The surface covered by the starting design was mainly a leucine-rich helix near the target's N-terminus, with a few contacts farther along the chain. The target was an RlpA-like double-psi beta-barrel domain protein from Diaporthales, and the design was a 93-residue minibinder with three helices.

Target sequence: MPSSTKTTLLSLLAALTATRTTVLAASLPLGIRDDSASGVTHSGDITWYNTNNGVGACGFQLSDSEPICALSTALYDEFTKNGNPNDNDLCNKQVTITMTDGSKQTVKVADRCEACAKWDIDLTPTTFKQLVKAGTGVGRTPASWVFA

Starting binder: QYNFSRREQRIYERIERLNSGVETIRNIYLERALRLSSRAEKIAVARELVEYYISKIDEIEKLKLTSSPLRKAFSRFEEAIIRNFREFIRAIQ

All structures and binding effects described here were computed, and none was measured. Each variant was made from the best binder so far, called the baseline, and compared with it.

R14H/S67F changed binder Arg14 in helix 1 and Ser67 in a loop, neither in steady contact with the target. With these edits, the binder was predicted to bind about as tightly. Its placement was uncertain, and the edits were dropped.

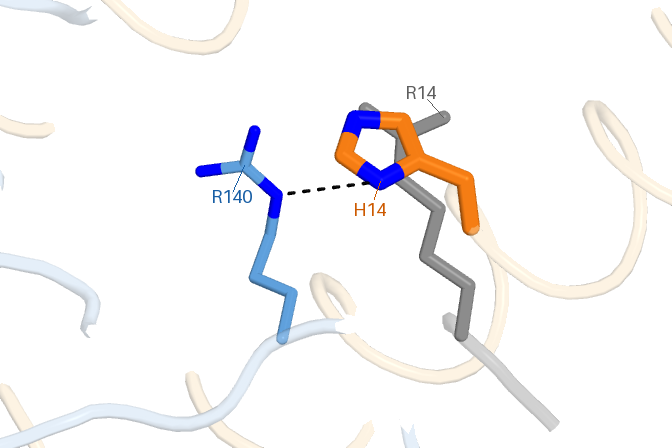
R14H near target Arg140, with the old side chain gray, the new one orange and the target residue blue. Only one of the repeated predictions is pictured each time, with dashes for its possible hydrogen bonds; some don't hold up in repeat predictions, and the text doesn't count them.

Y53F/E59A altered helix 2, where Tyr53 grazed target Leu9 and Glu59 had no steady partner. The pair was computed to be binding-neutral. No reliable complex emerged, and the baseline stood.

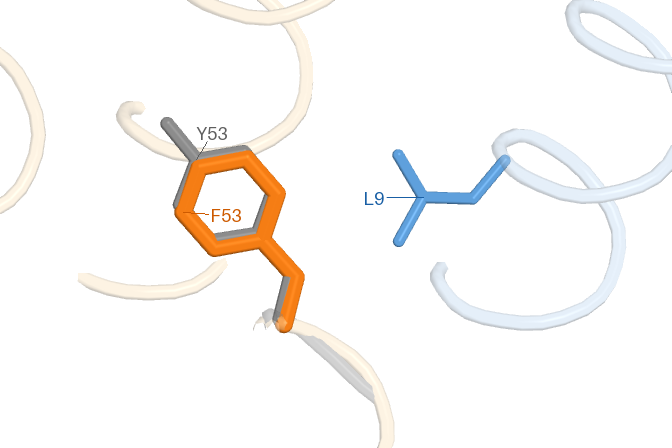
Y53F near target Leu9, with the variant laid onto the earlier pose.

T24S/I89V shortened Thr24 in helix 1, which rested on target Thr100, and Ile89 in helix 3, which met target Leu12 and Leu16. Predicted binding was on par with the baseline. The new contacts could not be established, and neither edit was kept.

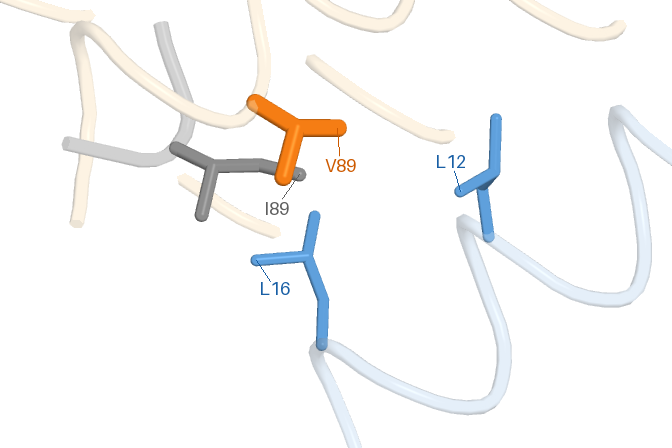
I89V beside target Leu12 and Leu16.

Y29F/A46L/E61L replaced Tyr29, against target Ser43; Ala46, grazing target Leu13 and Leu16; and Glu61, hydrogen-bonded to target Ser3 and salt-bridged to target Lys6. Modelled with the target, this variant seemed a weaker binder. Its position was unresolved, though losing the glutamate's polar contacts may have contributed.

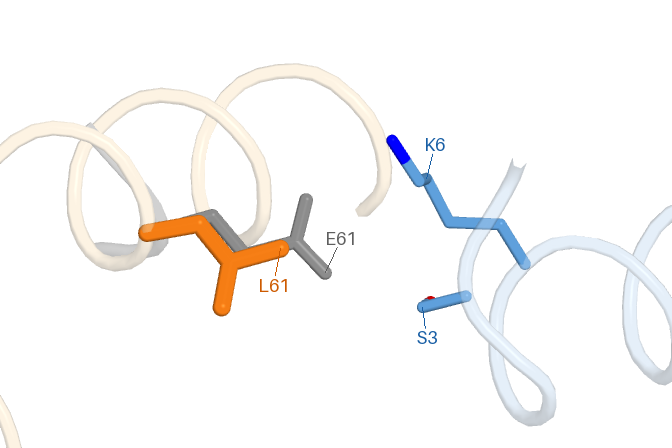
E61L near target Ser3 and Lys6, with the variant laid onto the earlier pose.

G21N/R47S changed Gly21 in helix 1, which had no steady contact, and Arg47 in helix 2, which lay against target Leu13. Computed binding resembled the baseline's. In a shifted pose, Asn21 reached target Pro142 and Ser47 still met target Leu13. The starting design remained the baseline.

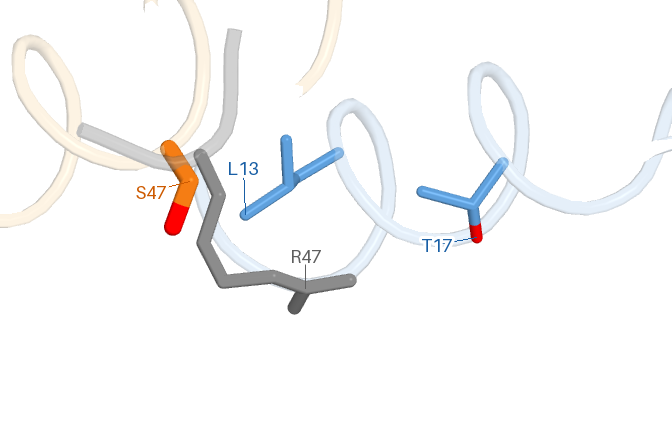
R47S beside target Leu13 and Thr17.

R14H/E59M replaced two charged residues without steady target contacts, in helices 1 and 2. With these edits, the binder was predicted to bind far more tightly, and it became the baseline. The pose shifted: His14 met target Thr47 and Ala115 and hydrogen-bonded to target Asp122, while Met59 covered target Ala115, Cys116 and Ala117. Binder Arg7 gained a salt bridge to target Glu114 and binder Arg10 reached target Tyr49, although some contacts with the target's N-terminal region were lost.

Methionine's flexible, nonpolar chain plausibly suited that loop of small residues. Neither R14H nor alanine at position 59 had brought a gain in earlier pairings, so the two new side chains may have worked together.

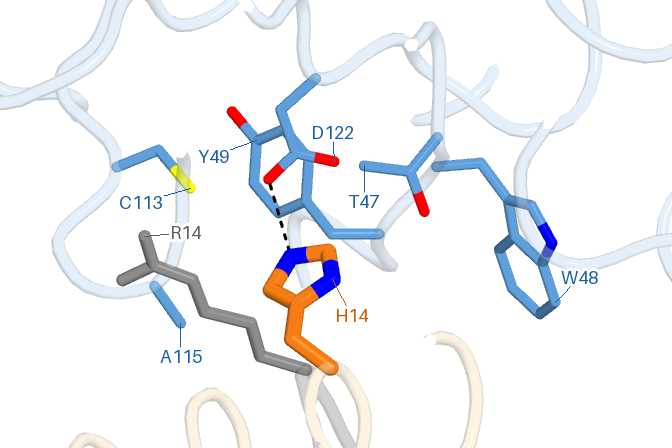
R14H among target Thr47, Tyr49, Ala115 and Asp122, with the old binder laid onto the new pose.

R6E/M59E put acids in place of Arg6, hydrogen-bonded to the backbone of target Thr51, and Met59, on the target's Ala115–Ala117 loop. This was a large predicted loss for binding. No dependable pose was found, but both edits removed side chains that may have held the binder on the barrel.

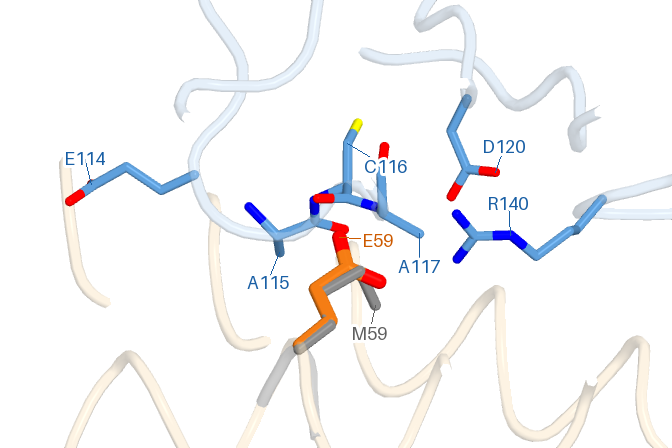
M59E near target Ala115, Cys116, Ala117 and Asp120, with the variant laid onto the earlier pose.

L18F/I57L changed Leu18 in helix 1, against target Arg140, and Ile57 in helix 2, against target Thr5 and Lys6. Predicted binding was weaker than the baseline's. Both replacements kept their partners and helix 3 added contacts, so the contacts did not explain the decline.

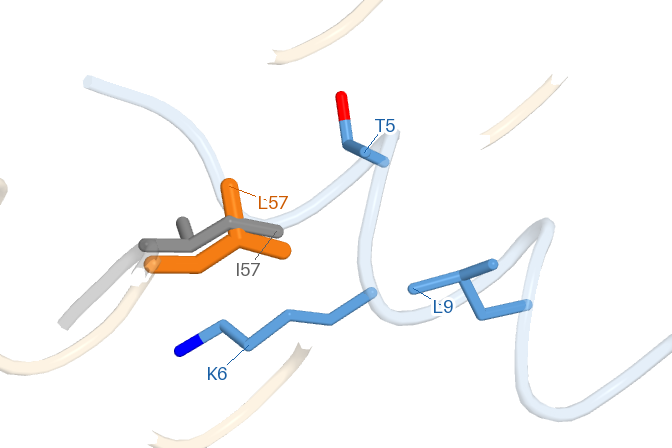
I57L beside target Thr5, Lys6 and Leu9.

S55E/R86E replaced Ser55 in helix 2, which lacked a steady partner, and Arg86 in helix 3, which brushed target Thr8 and Leu12. In the model, this variant seemed a stronger binder, and both edits were carried forward. Glu55 leaned on target Ala117, while Glu86 only grazed target Leu12. Wider coverage of the loop may have helped, as might the altered charge.

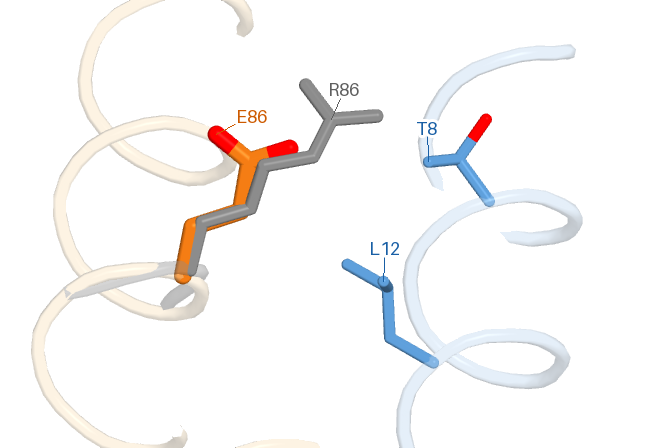
R86E near target Thr8 and Leu12.

I11H/K56N changed Ile11, lightly touching target Glu114, and Lys56, salt-bridged to target Asp45 and Asp120 despite the nearby positive charge of target Arg140. Computed binding trailed the baseline's by a wide margin. The complex was uncertain, but short, neutral asparagine could not replace those salt bridges, a likely cost.

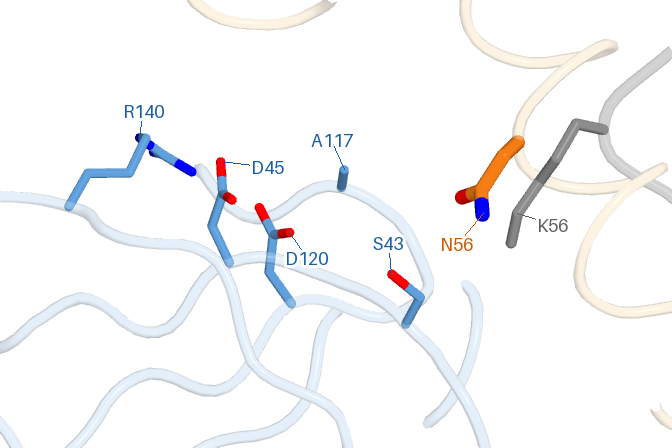
K56N near target Asp45, Asp120 and Arg140.

R10K/I28E/I54W edited Arg10, which lay on target Tyr49, salt-bridged target Asp111 and Asp122, and hydrogen-bonded to the backbone of target Arg112. Binder Ile28 had touched target Pro142, and Ile54 target Lys6 and Leu10. With these edits, the binder was predicted to bind far less tightly. Glu28 and Trp54 kept their partners and added target Thr141 and Pro2, respectively, but Lys10 retained only target Tyr49. Charge alone probably could not replace arginine's branched array of hydrogen-bond donors, though that edit was not isolated.

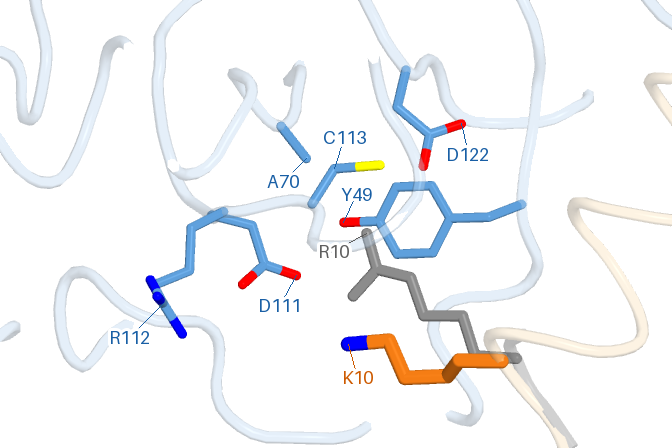
R10K among target Tyr49, Asp111, Arg112 and Asp122.

L18A/M59E/I89L changed the residues resting on target Arg140, the target's Ala115–Ala117 loop, and target Leu12 and Leu16, respectively. The combination was a large computed loss for binding. Ala18 and Leu89 kept their partners, but Glu59 lost target Ala115, and binder His14 traded its hydrogen bond with target Asp122 for one to the backbone of target Ala115. Both variants restoring Glu59 had fared badly, suggesting that an acid fitted poorly against this loop.

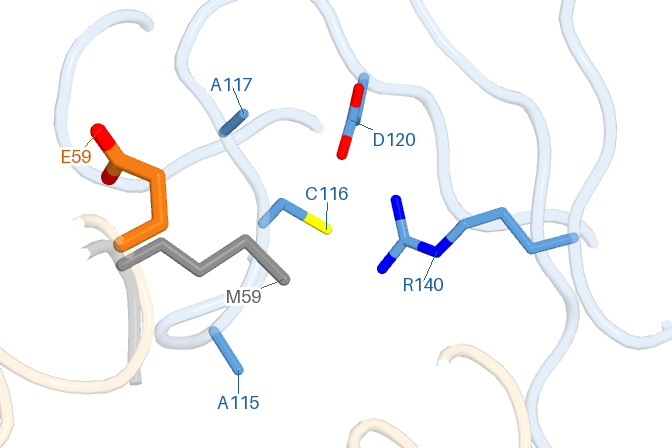
M59E beside target Ala115, Cys116 and Ala117.

S20A/V22A/V50L altered Ser20, skimming the target's Gly137–Gly139 stretch; Val22, without steady contact; and Val50 in helix 2, against target Leu13. Predicted binding was stronger, and this variant became the baseline. The alanines added no contacts, while Leu50 now met target Leu9. Contacts along the target helix were redistributed, with some lost but binder Phe85 gaining target Leu13 and binder Ile92 gaining target Leu16. The longer leucine may have improved the fit, and the alanines may have steadied helix 1.

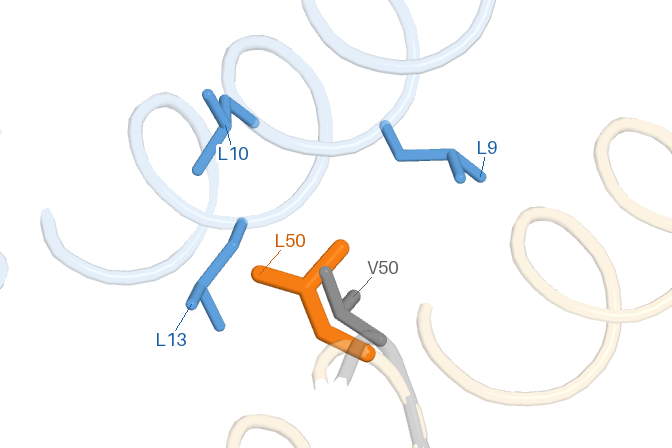
V50L among target Leu9, Leu10 and Leu13.

R7V/F85S/I92V shrank Arg7, salt-bridged to target Glu114; Phe85, nestled among target Leu9, Leu12 and Leu13; and Ile92, against target Leu16. Modelled in complex, the variant seemed a much weaker binder. Val7 and Ser85 made only glancing contacts, and Val92 had no steady one. Losing both a salt bridge and nonpolar cover was the likely cause.

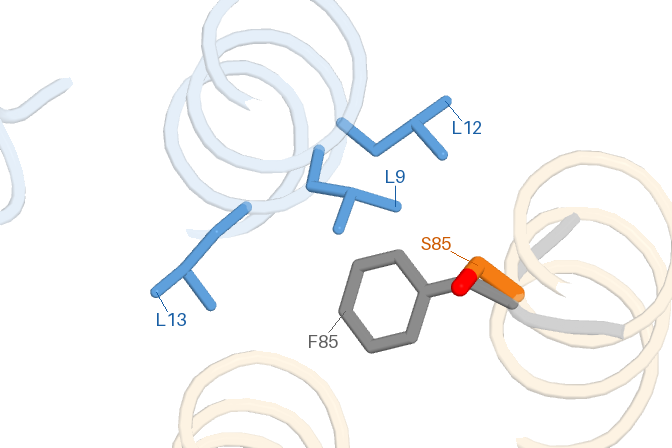
F85S near target Leu9, Leu12 and Leu13.

E13Q/I82Y changed Glu13 in helix 1, just reaching target Asn50, and Ile82 in helix 3, against target Thr5 and Thr8. Computed binding fell behind the baseline's. Gln13 remained peripheral, while Tyr82 kept target Thr8 and exchanged target Thr5 for Leu12. The bulky ring may have fitted less well between the helices.

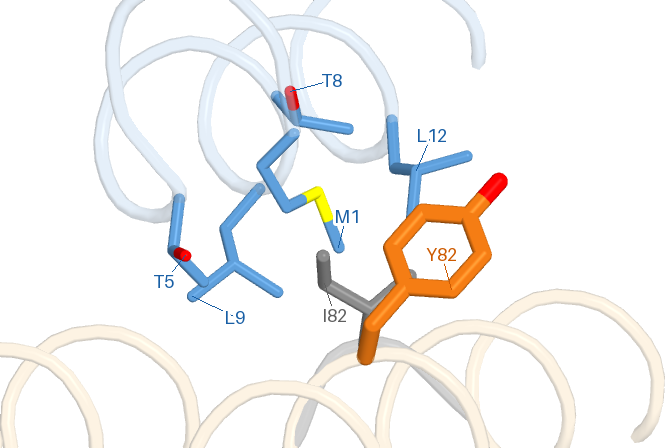
I82Y beside target Thr5, Thr8 and Leu12.

R10I/R39F replaced Arg10, with its network around target Asp111 and Asp122, and Arg39, hydrogen-bonded to the backbone of target Leu16. With these edits, the binder was expected to bind less tightly. Phe39 met target Leu16 and Arg20, but Ile10 had no steady contact, the pose shifted, and binder Arg7 lost target Glu114. This again suggested that Arg10 helped position helix 1.

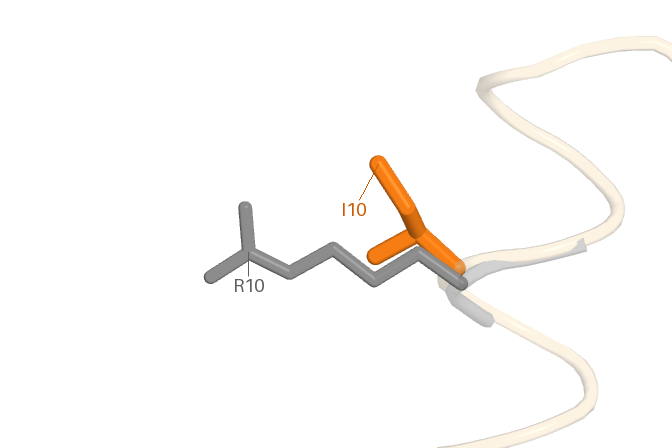
R10I, with the old binder laid onto the new pose and no target residue close enough to draw.

R17E/Y52G changed Arg17, which touched target Trp48 and Gly139 and hydrogen-bonded to the tryptophan's backbone, and Tyr52, hydrogen-bonded to target Asp45. The pair was a predicted loss for binding. In a shifted pose, Glu17 met target Gly139 and Arg140, Gly52 had no steady partner, and binder Arg7 and Arg10 lost target Glu114 and Tyr49, respectively. Helix 1 had probably been displaced, and glycine may also have loosened helix 2.

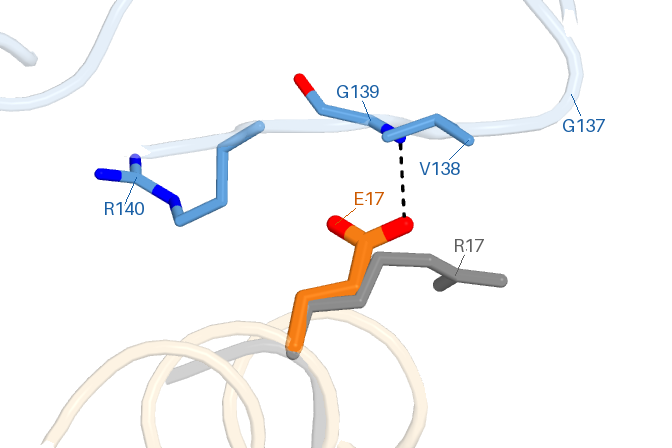
R17E near target Gly137, Val138, Gly139 and Arg140, with the old binder laid onto the new pose.

The best design overall carried R14H/S20A/V22A/V50L/S55E/E59M/R86E. Its interface was modelled with confidence, and its predicted binding was far stronger than at the start.

Final binder: QYNFSRREQRIYEHIERLNAGAETIRNIYLERALRLSSRAEKIAVARELLEYYIEKIDMIEKLKLTSSPLRKAFSRFEEAIIRNFEEFIRAIQ

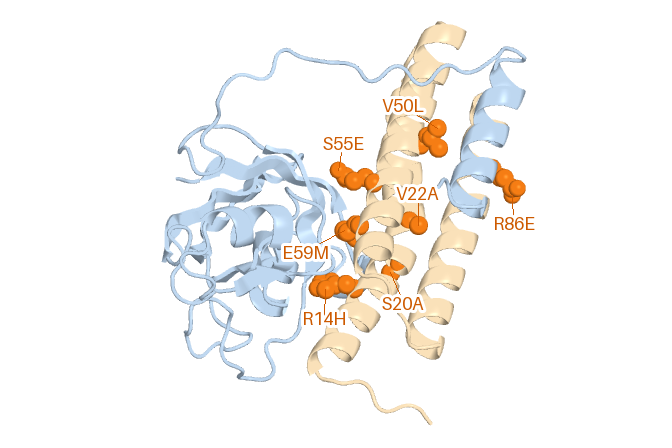
The final complex, with the target pale blue, the binder pale orange and side chains that differ from the start as orange spheres.

The predictions favored a binder that held both the target's barrel and its N-terminal helix, although grouped edits left each residue's role an inference. On the barrel, they favored binder Arg7, Arg10 and Lys56 opposite acidic residues, His14 hydrogen-bonded to target Asp122, and nonpolar Met59 on the target's Ala115–Ala117 loop, supported by binder Arg17, Tyr52 and Glu55. Along the target helix, they favored fitted nonpolar side chains: binder Leu50, Ile82, Phe85 and Ile92. They disfavored variants with an acid at binder position 59, lysine or isoleucine at 10, asparagine at 56, tyrosine at 82 or a small polar residue at 85.